The target is the sporulation protein from Paenibacillus psychroresistens: MNVQQTVVPTLLPSISPSPTLTPSPAPDTSKVVMENEAFRIFEPAPNAEVGTTFTVKGQARVFEAAFSYSFEDGHKVLSEGNVKAAAGAPEWADFEYTVTYEKPSNPVGALIIFEKSAKDGASTNQLMIPLKFNPDIIEPLQ

The starting nanobody, numbered sequentially along its chain, is: QVQLVESGGGLVQAEGSLRLSCLVSGDVISLSIIGWYRQAPGKQREFVARIFFDGYTGYADSVRGRFTISKDNSKKTLYLQMGSLQPEDTAVYYCRLLYYNTYWGQGTQVTVSS

Backbone model:
């Protein structure tokens, strides 16, 4: 008979206080260059010059591990897409992806990272990373 | 939390001018993309103009050459100087700031009569 029970203290309402879950350790910010409630960015750094293909690395805490980006130069969207992190909320999980673009029309651009609401498609937790283009590839609209 | 308060809207005749202002609470205006959007009745909100984090400006084609965006970081204020106003410029104008997140003001009405 395998009856290992602590009859006296715990058999009915199990009101053991859960051990207080230790909050996740403070994030290692030694490599985080920008962050908000949903994203921690490792690269690219703000104001980095980016080639026509560049890597975006960081961590996300987003529903179903899914988020989006838009890379813009102020006149047009140069690249946009959807990304999966290694795991979904509430876990902080790694992501890494590549942005490819052509023919920026301004010297600067914005990489915008955000969640889309499944209900209405609205962008949430938007974070903007300012970036620069190689001058040789800029095609001014004039 | 960042708050944005627009002002300077009103009624103006066609070909007239207005200057909109957006006061930004907090010390983030210099770090952000900040700009103006507008929404006419029954239409979707549309981009008007913005200033990037380093001061470079962008405009919607419909306003380029007529509107001028500027900011004063020391006054924490964004401006939109609107010239050559036409009835199709009638809308609620919203200030928008993007950096760590997106922030919106409550809007200011601009009405251009013919």
């Amino acid at each position: 008979m395998n009856v290992q029970q602590t009859v006296v203290p715990t058999l009915l309402p199990s009101i053991s206080p859960s051990p207080t879950l230790t909050p996740s350790p403070a994030p290692d910010t030694s490599k985080v260059v920008m962050e908000n409630e949903a994203f921690r960015i490792f690269e690219p750094a703000p104001n980095a010059e980016v080639g026509t293909t560049f890597t975006v690395k960081g961590q996300a805490r987003v529903f179903e591990a899914a988020f989006s980006y838009s890379f813009e130069d102020g006149h047009k969207v140069l690249s946009e897409g959807n990304v999966k992190a290694a795991a979904g909320a509430p876990e902080w999980a790694d992501f890494e992806y590549t942005v490819t673009y052509e023919k920026p029309s301004n010297p600067v651009g914005a990489l915008i990272i955000f969640e889309k609401s499944a209900k209405d498609g609205a962008s949430t937790n938007q974070l903007m990373i300012p970036l620069k283009f190689n001058p040789d590839i800029i095609e001014p609209l004039q | 939390q960042v708050q944005l308060v627009e002002s300077g809207g009103g009624l103006v005749q066609a070909e007239g001018s207005l200057r909109l202002s957006c006061l930004v609470s907090g010390d983030v205006i210099s770090l952000s993309i900040i700009g103006w959007y507008r929404q006419a009745p029954g239409k979707q909100r549309e981009f008007v103009a913005r200033i990037f984090f380093d001061g470079y400006t962008g405009y919607a084609d419909s306003v380029r050459g007529r509107f001028t965006i500027s900011k004063d970081n020391s006054k924490k204020t964004l401006y939109l100087q609107m010239g050559s106003l036409q009835p199709e410029d009638t809308a609620v104008y919203y200030c928008r700031l993007l950096y760590y997140n997106t922030y919106w003001g409550q809007g200011t009405q601009v009405t251009v009569s013919s």

All structures and binding outcomes here are computed predictions, not measurements.

What does G58N/N101R do to the starting design?

Result: The variant scores far below it. Gly58 in CDR2 has no steady target contact, and Asn101 in CDR3 only grazes target Asn125 and Gln126. The variant has no reliable binding pose, and neither change can be singled out.

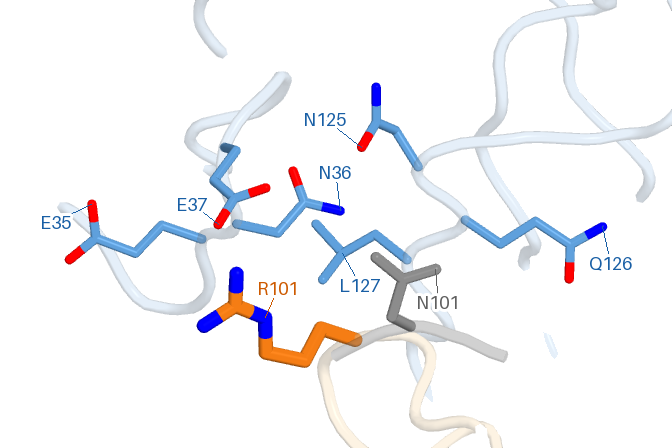
N101R near target Asn36, Glu37 and Gln126, with the old side chain gray, the new one orange and target residues blue. Dashes in these pictures mark polar contacts in a single prediction; the discussion ignores those that don't recur across predictions.

How does the starting design respond to D54N/N101R?

Result: The pair is expected to help, and this becomes the parent sequence. In CDR2, Asn54 keeps the aspartate's contact with target Val108 and adds a hydrogen bond to Asn106. Arg101 forms a salt bridge with target Glu37, lies against Gln5 and hydrogen-bonds to the Val3 backbone. The pose shifts, and binder Arg50 trades its salt bridge with target Glu72 for a hydrogen bond to the Gly74 backbone. Either change could be responsible, but arginine is evidently tolerated at 101, casting suspicion on G58N earlier.

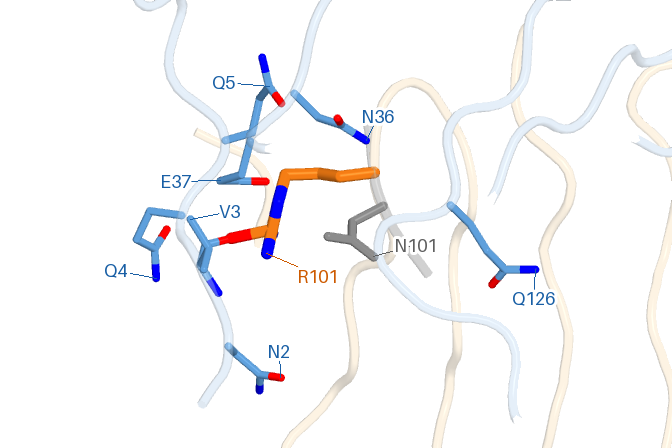
N101R with target Val3, Gln5 and Glu37.

What happens with I34M in CDR1?

Result: It is predicted to boost binding and is kept. Neither isoleucine nor methionine makes steady target contact here, yet binder Arg50 regains its salt bridge with target Glu72. The effect is probably indirect, perhaps through packing inside the nanobody.

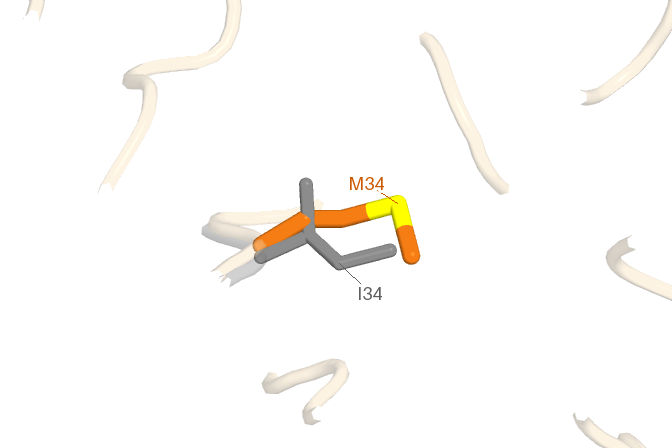
I34M, with no target residue close enough to draw.

How does L98Y in CDR3 fare?

Result: It scores far below the parent sequence. Leu98 nestles against target Ile112, Gln126 and Met128, whereas the tyrosine variant cannot be placed with confidence. A rigid ring with a polar tip probably fits poorly in this largely hydrophobic spot.

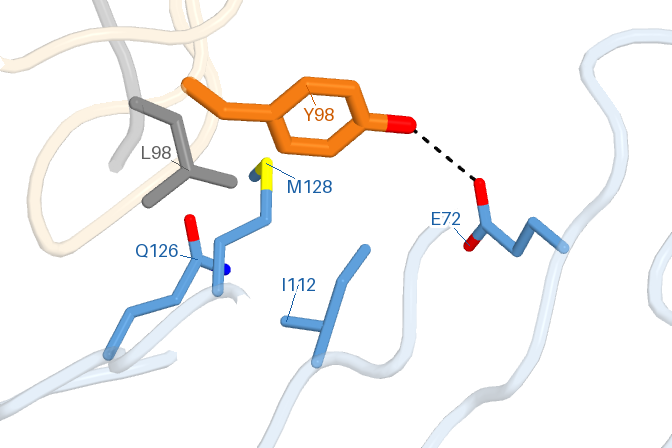
L98Y with target Ile112, Gln126 and Met128.

What is the effect of F52Y/Y56Q in CDR2?

Result: The pair is expected to hurt badly. Phe52 lies against target Asp73, Gly74 and the Val108 to Ala110 stretch, while Tyr56 covers Gly74 and His75. Both changes add polarity at packed surfaces, which may explain why no dependable pose emerges, though their effects cannot be separated.

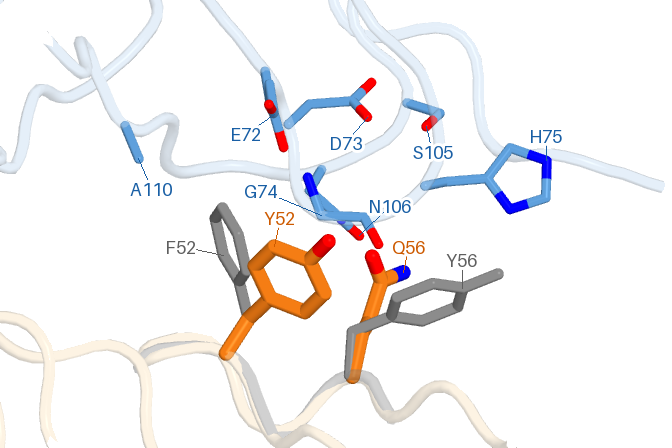
F52Y/Y56Q laid onto the parent's pose, near target Asp73, Gly74, His75 and Ala110.

What follows from L98I/Y99R in CDR3?

Result: Predicted binding drops sharply, and the pose is uncertain. In the parent sequence, Leu98 sits against target Ile112 and Met128, while Tyr99 touches target Met34 and Pro130 and hydrogen-bonds backbone to backbone with Met128. Isoleucine's earlier branching, arginine's charge, or both may disturb this hydrophobic fit.

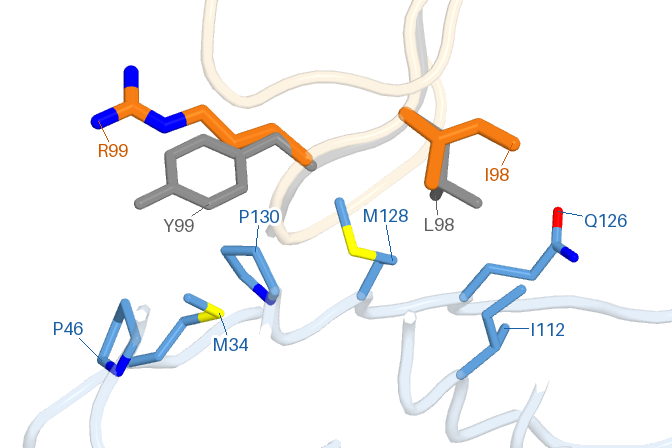
L98I/Y99R laid onto the parent's pose, near target Met34, Ile112, Met128 and Pro130.

Where does L31K/Y56D rank?

Result: It scores far below the parent sequence, with no trustworthy pose. Leu31 in CDR1 rests on target Pro130, and Tyr56 on Gly74 and His75. Each is replaced by a charged residue that is costly to bury, so either could be the cause.

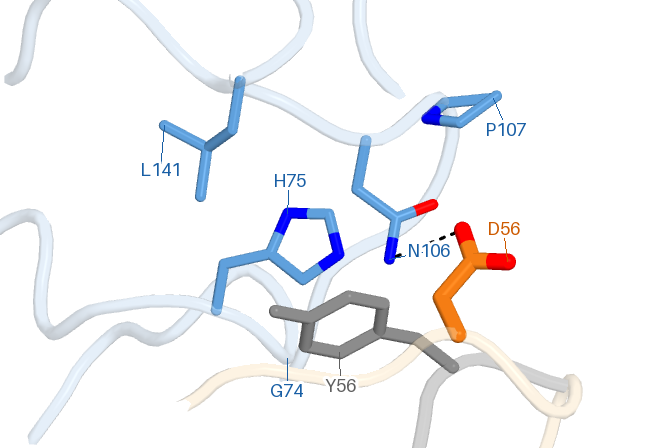
Y56D near target Gly74, His75 and Asn106.

What does T102I do in CDR3?

Result: It is predicted to diminish binding greatly. Thr102 hydrogen-bonds to target Gln126. Isoleucine still touches that residue but has no hydroxyl, which suggests that the polar bond matters more than contact alone.

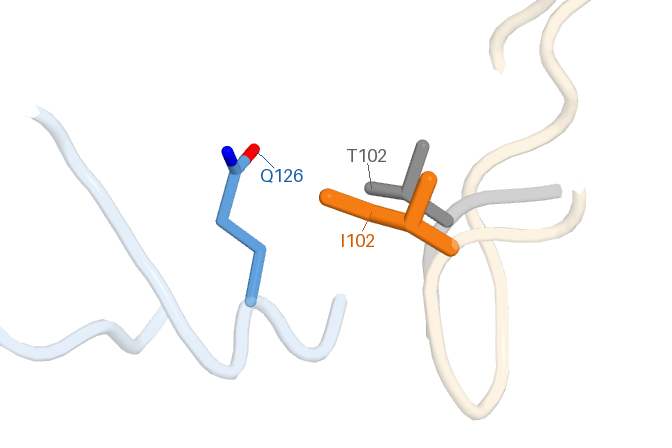
T102I beside target Gln126.

How does N54W compare with the parent sequence?

Result: It scores far lower. Asn54 leans on target Val108, and tryptophan spreads further, onto Asp73, Asn106 and Gly109. Meanwhile, binder Phe52 loses contact with target Asp73, Gly109 and Ala110. The large ring appears to gain its contacts at its neighbor's expense.

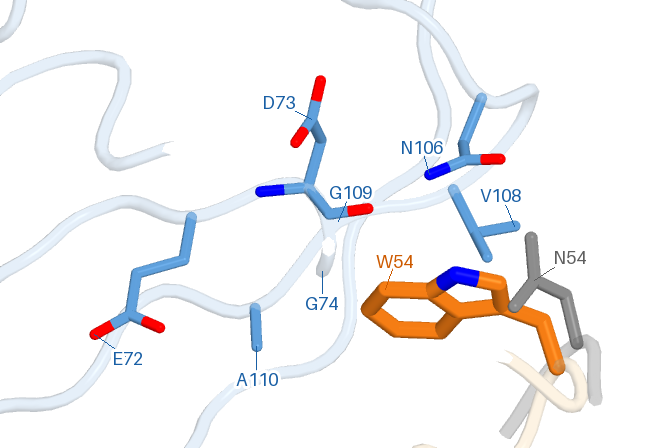
N54W among target Asp73, Asn106, Val108 and Gly109.

What comes of R96Y/R101K in CDR3?

Result: The pair is expected to hurt considerably. Arg96 hydrogen-bonds to target Gln126, while tyrosine finds no steady contact. In the current parent's model, Arg101 only brushes target Asn36, Glu37 and Gln126, and lysine brushes just Asn36 and Gln126. The lost hydrogen bond is the likelier cause, though it is not tested alone.

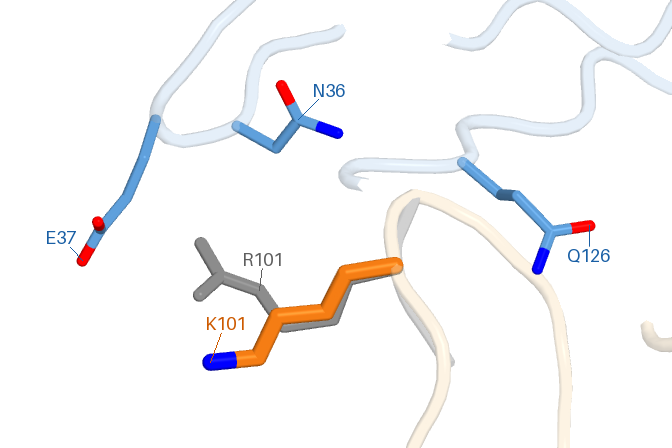
R101K near target Asn36, Glu37 and Gln126.

How does the design respond to L31V/N54K?

Result: The variant scores far below the parent sequence and has no well-defined pose. The shorter valine may not reach target Pro130 as Leu31 does, and lysine puts a long, charged chain where Asn54 meets target Val108. Either might unsettle the interface.

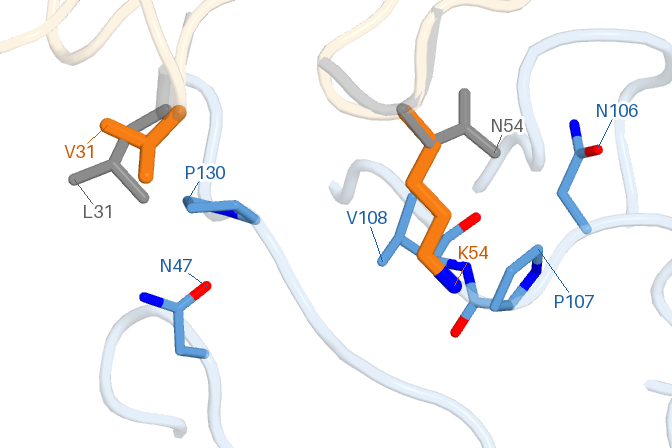
L31V/N54K laid onto the parent's pose, near target Asn106, Val108 and Pro130.

What is the outcome of S30R/T102D?

Result: A steep loss of binding is predicted, with no reliable pose. Ser30 in CDR1 has no steady target contact, whereas Thr102 hydrogen-bonds to target Gln126. Aspartate cannot donate a hydrogen bond as threonine can, which fits the T102I result, but Arg30 may also contribute.

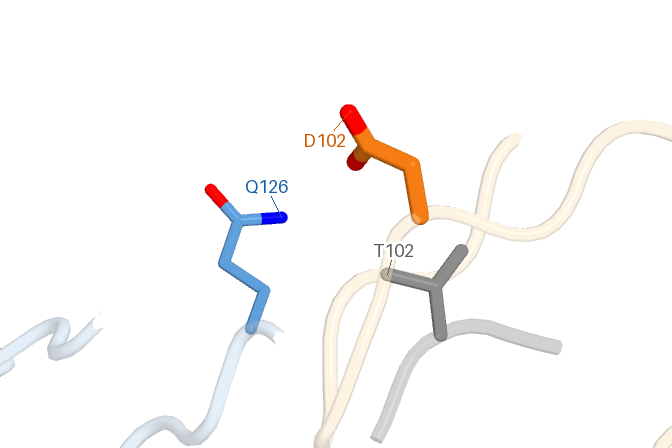
T102D beside target Gln126.

What does F53W do in CDR2?

Result: It is expected to help and enters the parent sequence. Tryptophan covers the same target residues as phenylalanine: Val108, Gly109, Ala110, Met128 and Pro130. Its broader ring probably fills this hydrophobic patch more fully. The gain comes even though binder Arg50 loses its salt bridge with target Glu72 and Phe52 loses contact with Gly109.

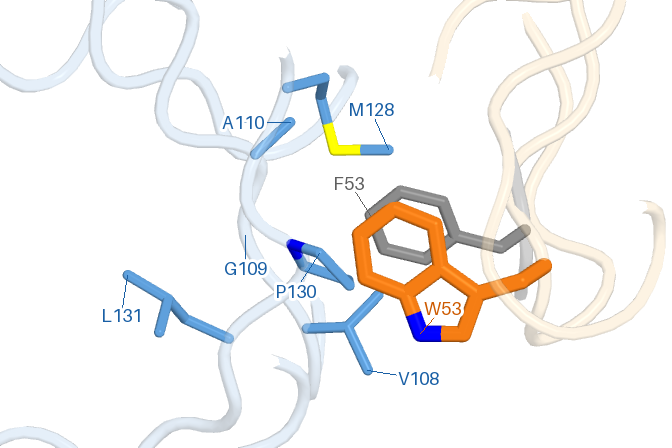
F53W against target Val108, Gly109, Ala110, Met128 and Pro130.

How does Y56D fare on its own?

Result: It scores far below the parent sequence. Tyr56 now lies against target Gly74, His75 and Asn106, and with aspartate the pose becomes uncertain. Aspartate offers little nonpolar surface and may be repelled by nearby target Asp73. This change alone could account for the L31K/Y56D result.

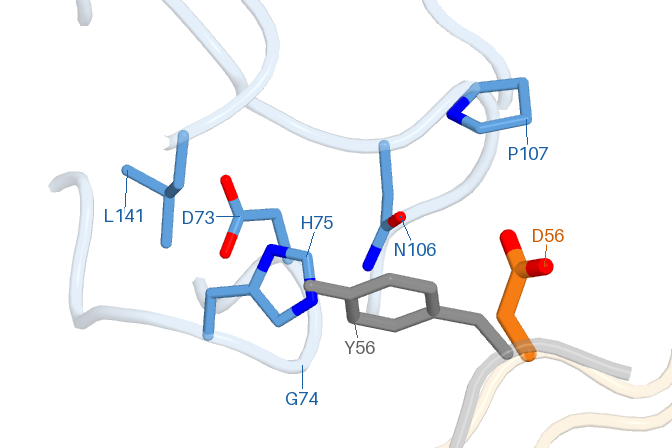
Y56D near target Asp73, Gly74, His75 and Asn106.

What is the effect of Y56V/Y100D?

Result: The pair is predicted to boost binding, and both changes are carried forward. Val56 keeps the contacts with target Gly74, His75 and Asn106, suggesting that this position needs nonpolar surface but no ring. In CDR3, Asp100 gives up tyrosine's contact with target Met34 but retains the backbone hydrogen bond to Asn36. The contacts do not explain the gain or reveal which change provides it.

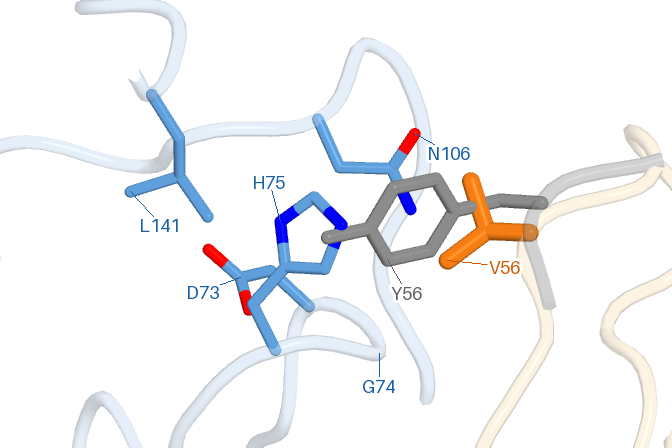
Y56V near target Gly74, His75 and Asn106.

What happens with I33F in CDR1?

Result: The variant scores below the parent sequence. Ile33 touches target Met128, whereas phenylalanine meets Ile112 instead, and binder Phe52 regains target Gly109. The exchange suggests that the smaller side chain and its Met128 contact suit this site better.

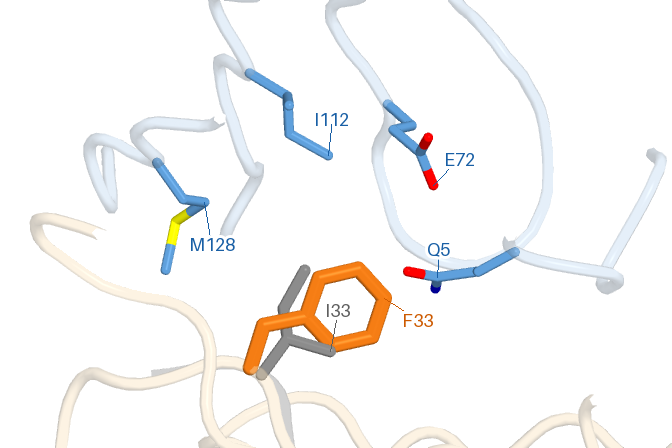
I33F with the parent laid onto the new pose, near target Ile112 and Met128.

How does L98R rank?

Result: It is expected to hurt severely, and no convincing pose is found. Arginine brings length and charge to the spot where Leu98 meets target Ile112, Gln126 and Met128. Together with L98Y, this suggests a site that favors leucine's size and nonpolar character.

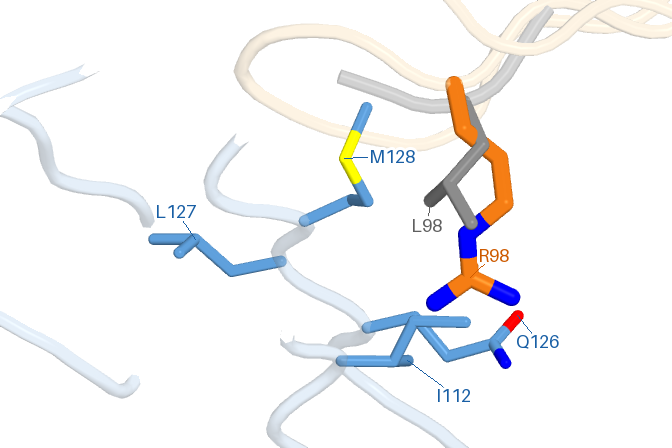
L98R laid onto the parent's pose, near target Ile112, Gln126 and Met128.

The best design carries I34M/F53W/D54N/Y56V/Y100D/N101R, scores far above the starting nanobody and has a confidently predicted interface: QVQLVESGGGLVQAEGSLRLSCLVSGDVISLSIMGWYRQAPGKQREFVARIFWNGVTGYADSVRGRFTISKDNSKKTLYLQMGSLQPEDTAVYYCRLLYDRTYWGQGTQVTVSS

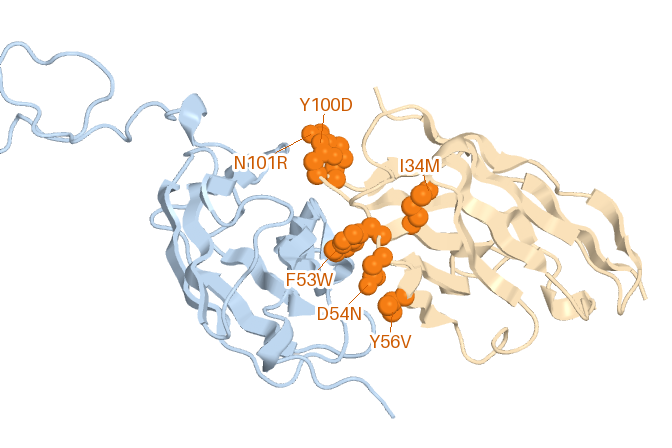
The final complex, with the target pale blue, the binder pale orange and side chains that differ from the start as orange spheres.

The predictions favor a binder that covers the target's hydrophobic surface around Val108, Ala110, Ile112, Met128 and Pro130. Binder position 53 benefits from tryptophan, while 33 and 98 prefer isoleucine and leucine to the larger residues tried. Leu31, Phe52 and Tyr99 complete this cover, though they are changed only in pairs. Nonpolar Val56 suffices against target Gly74 and His75, and methionine at binder position 34 seems to help indirectly.

Around this core, the predictions favor polar partners: binder Arg96 and Thr102 for target Gln126, compact Asn54 for Asn106, and Arg101 for Glu37, although the last two bonds vary between models. The backbones of binder residues 99 and 100 bond to target Met128 and Asn36. The changes to avoid are rings at 33 or 98, bulk at 54, arginine at 98, aspartate at 56, and any that remove a hydrogen bond to target Gln126.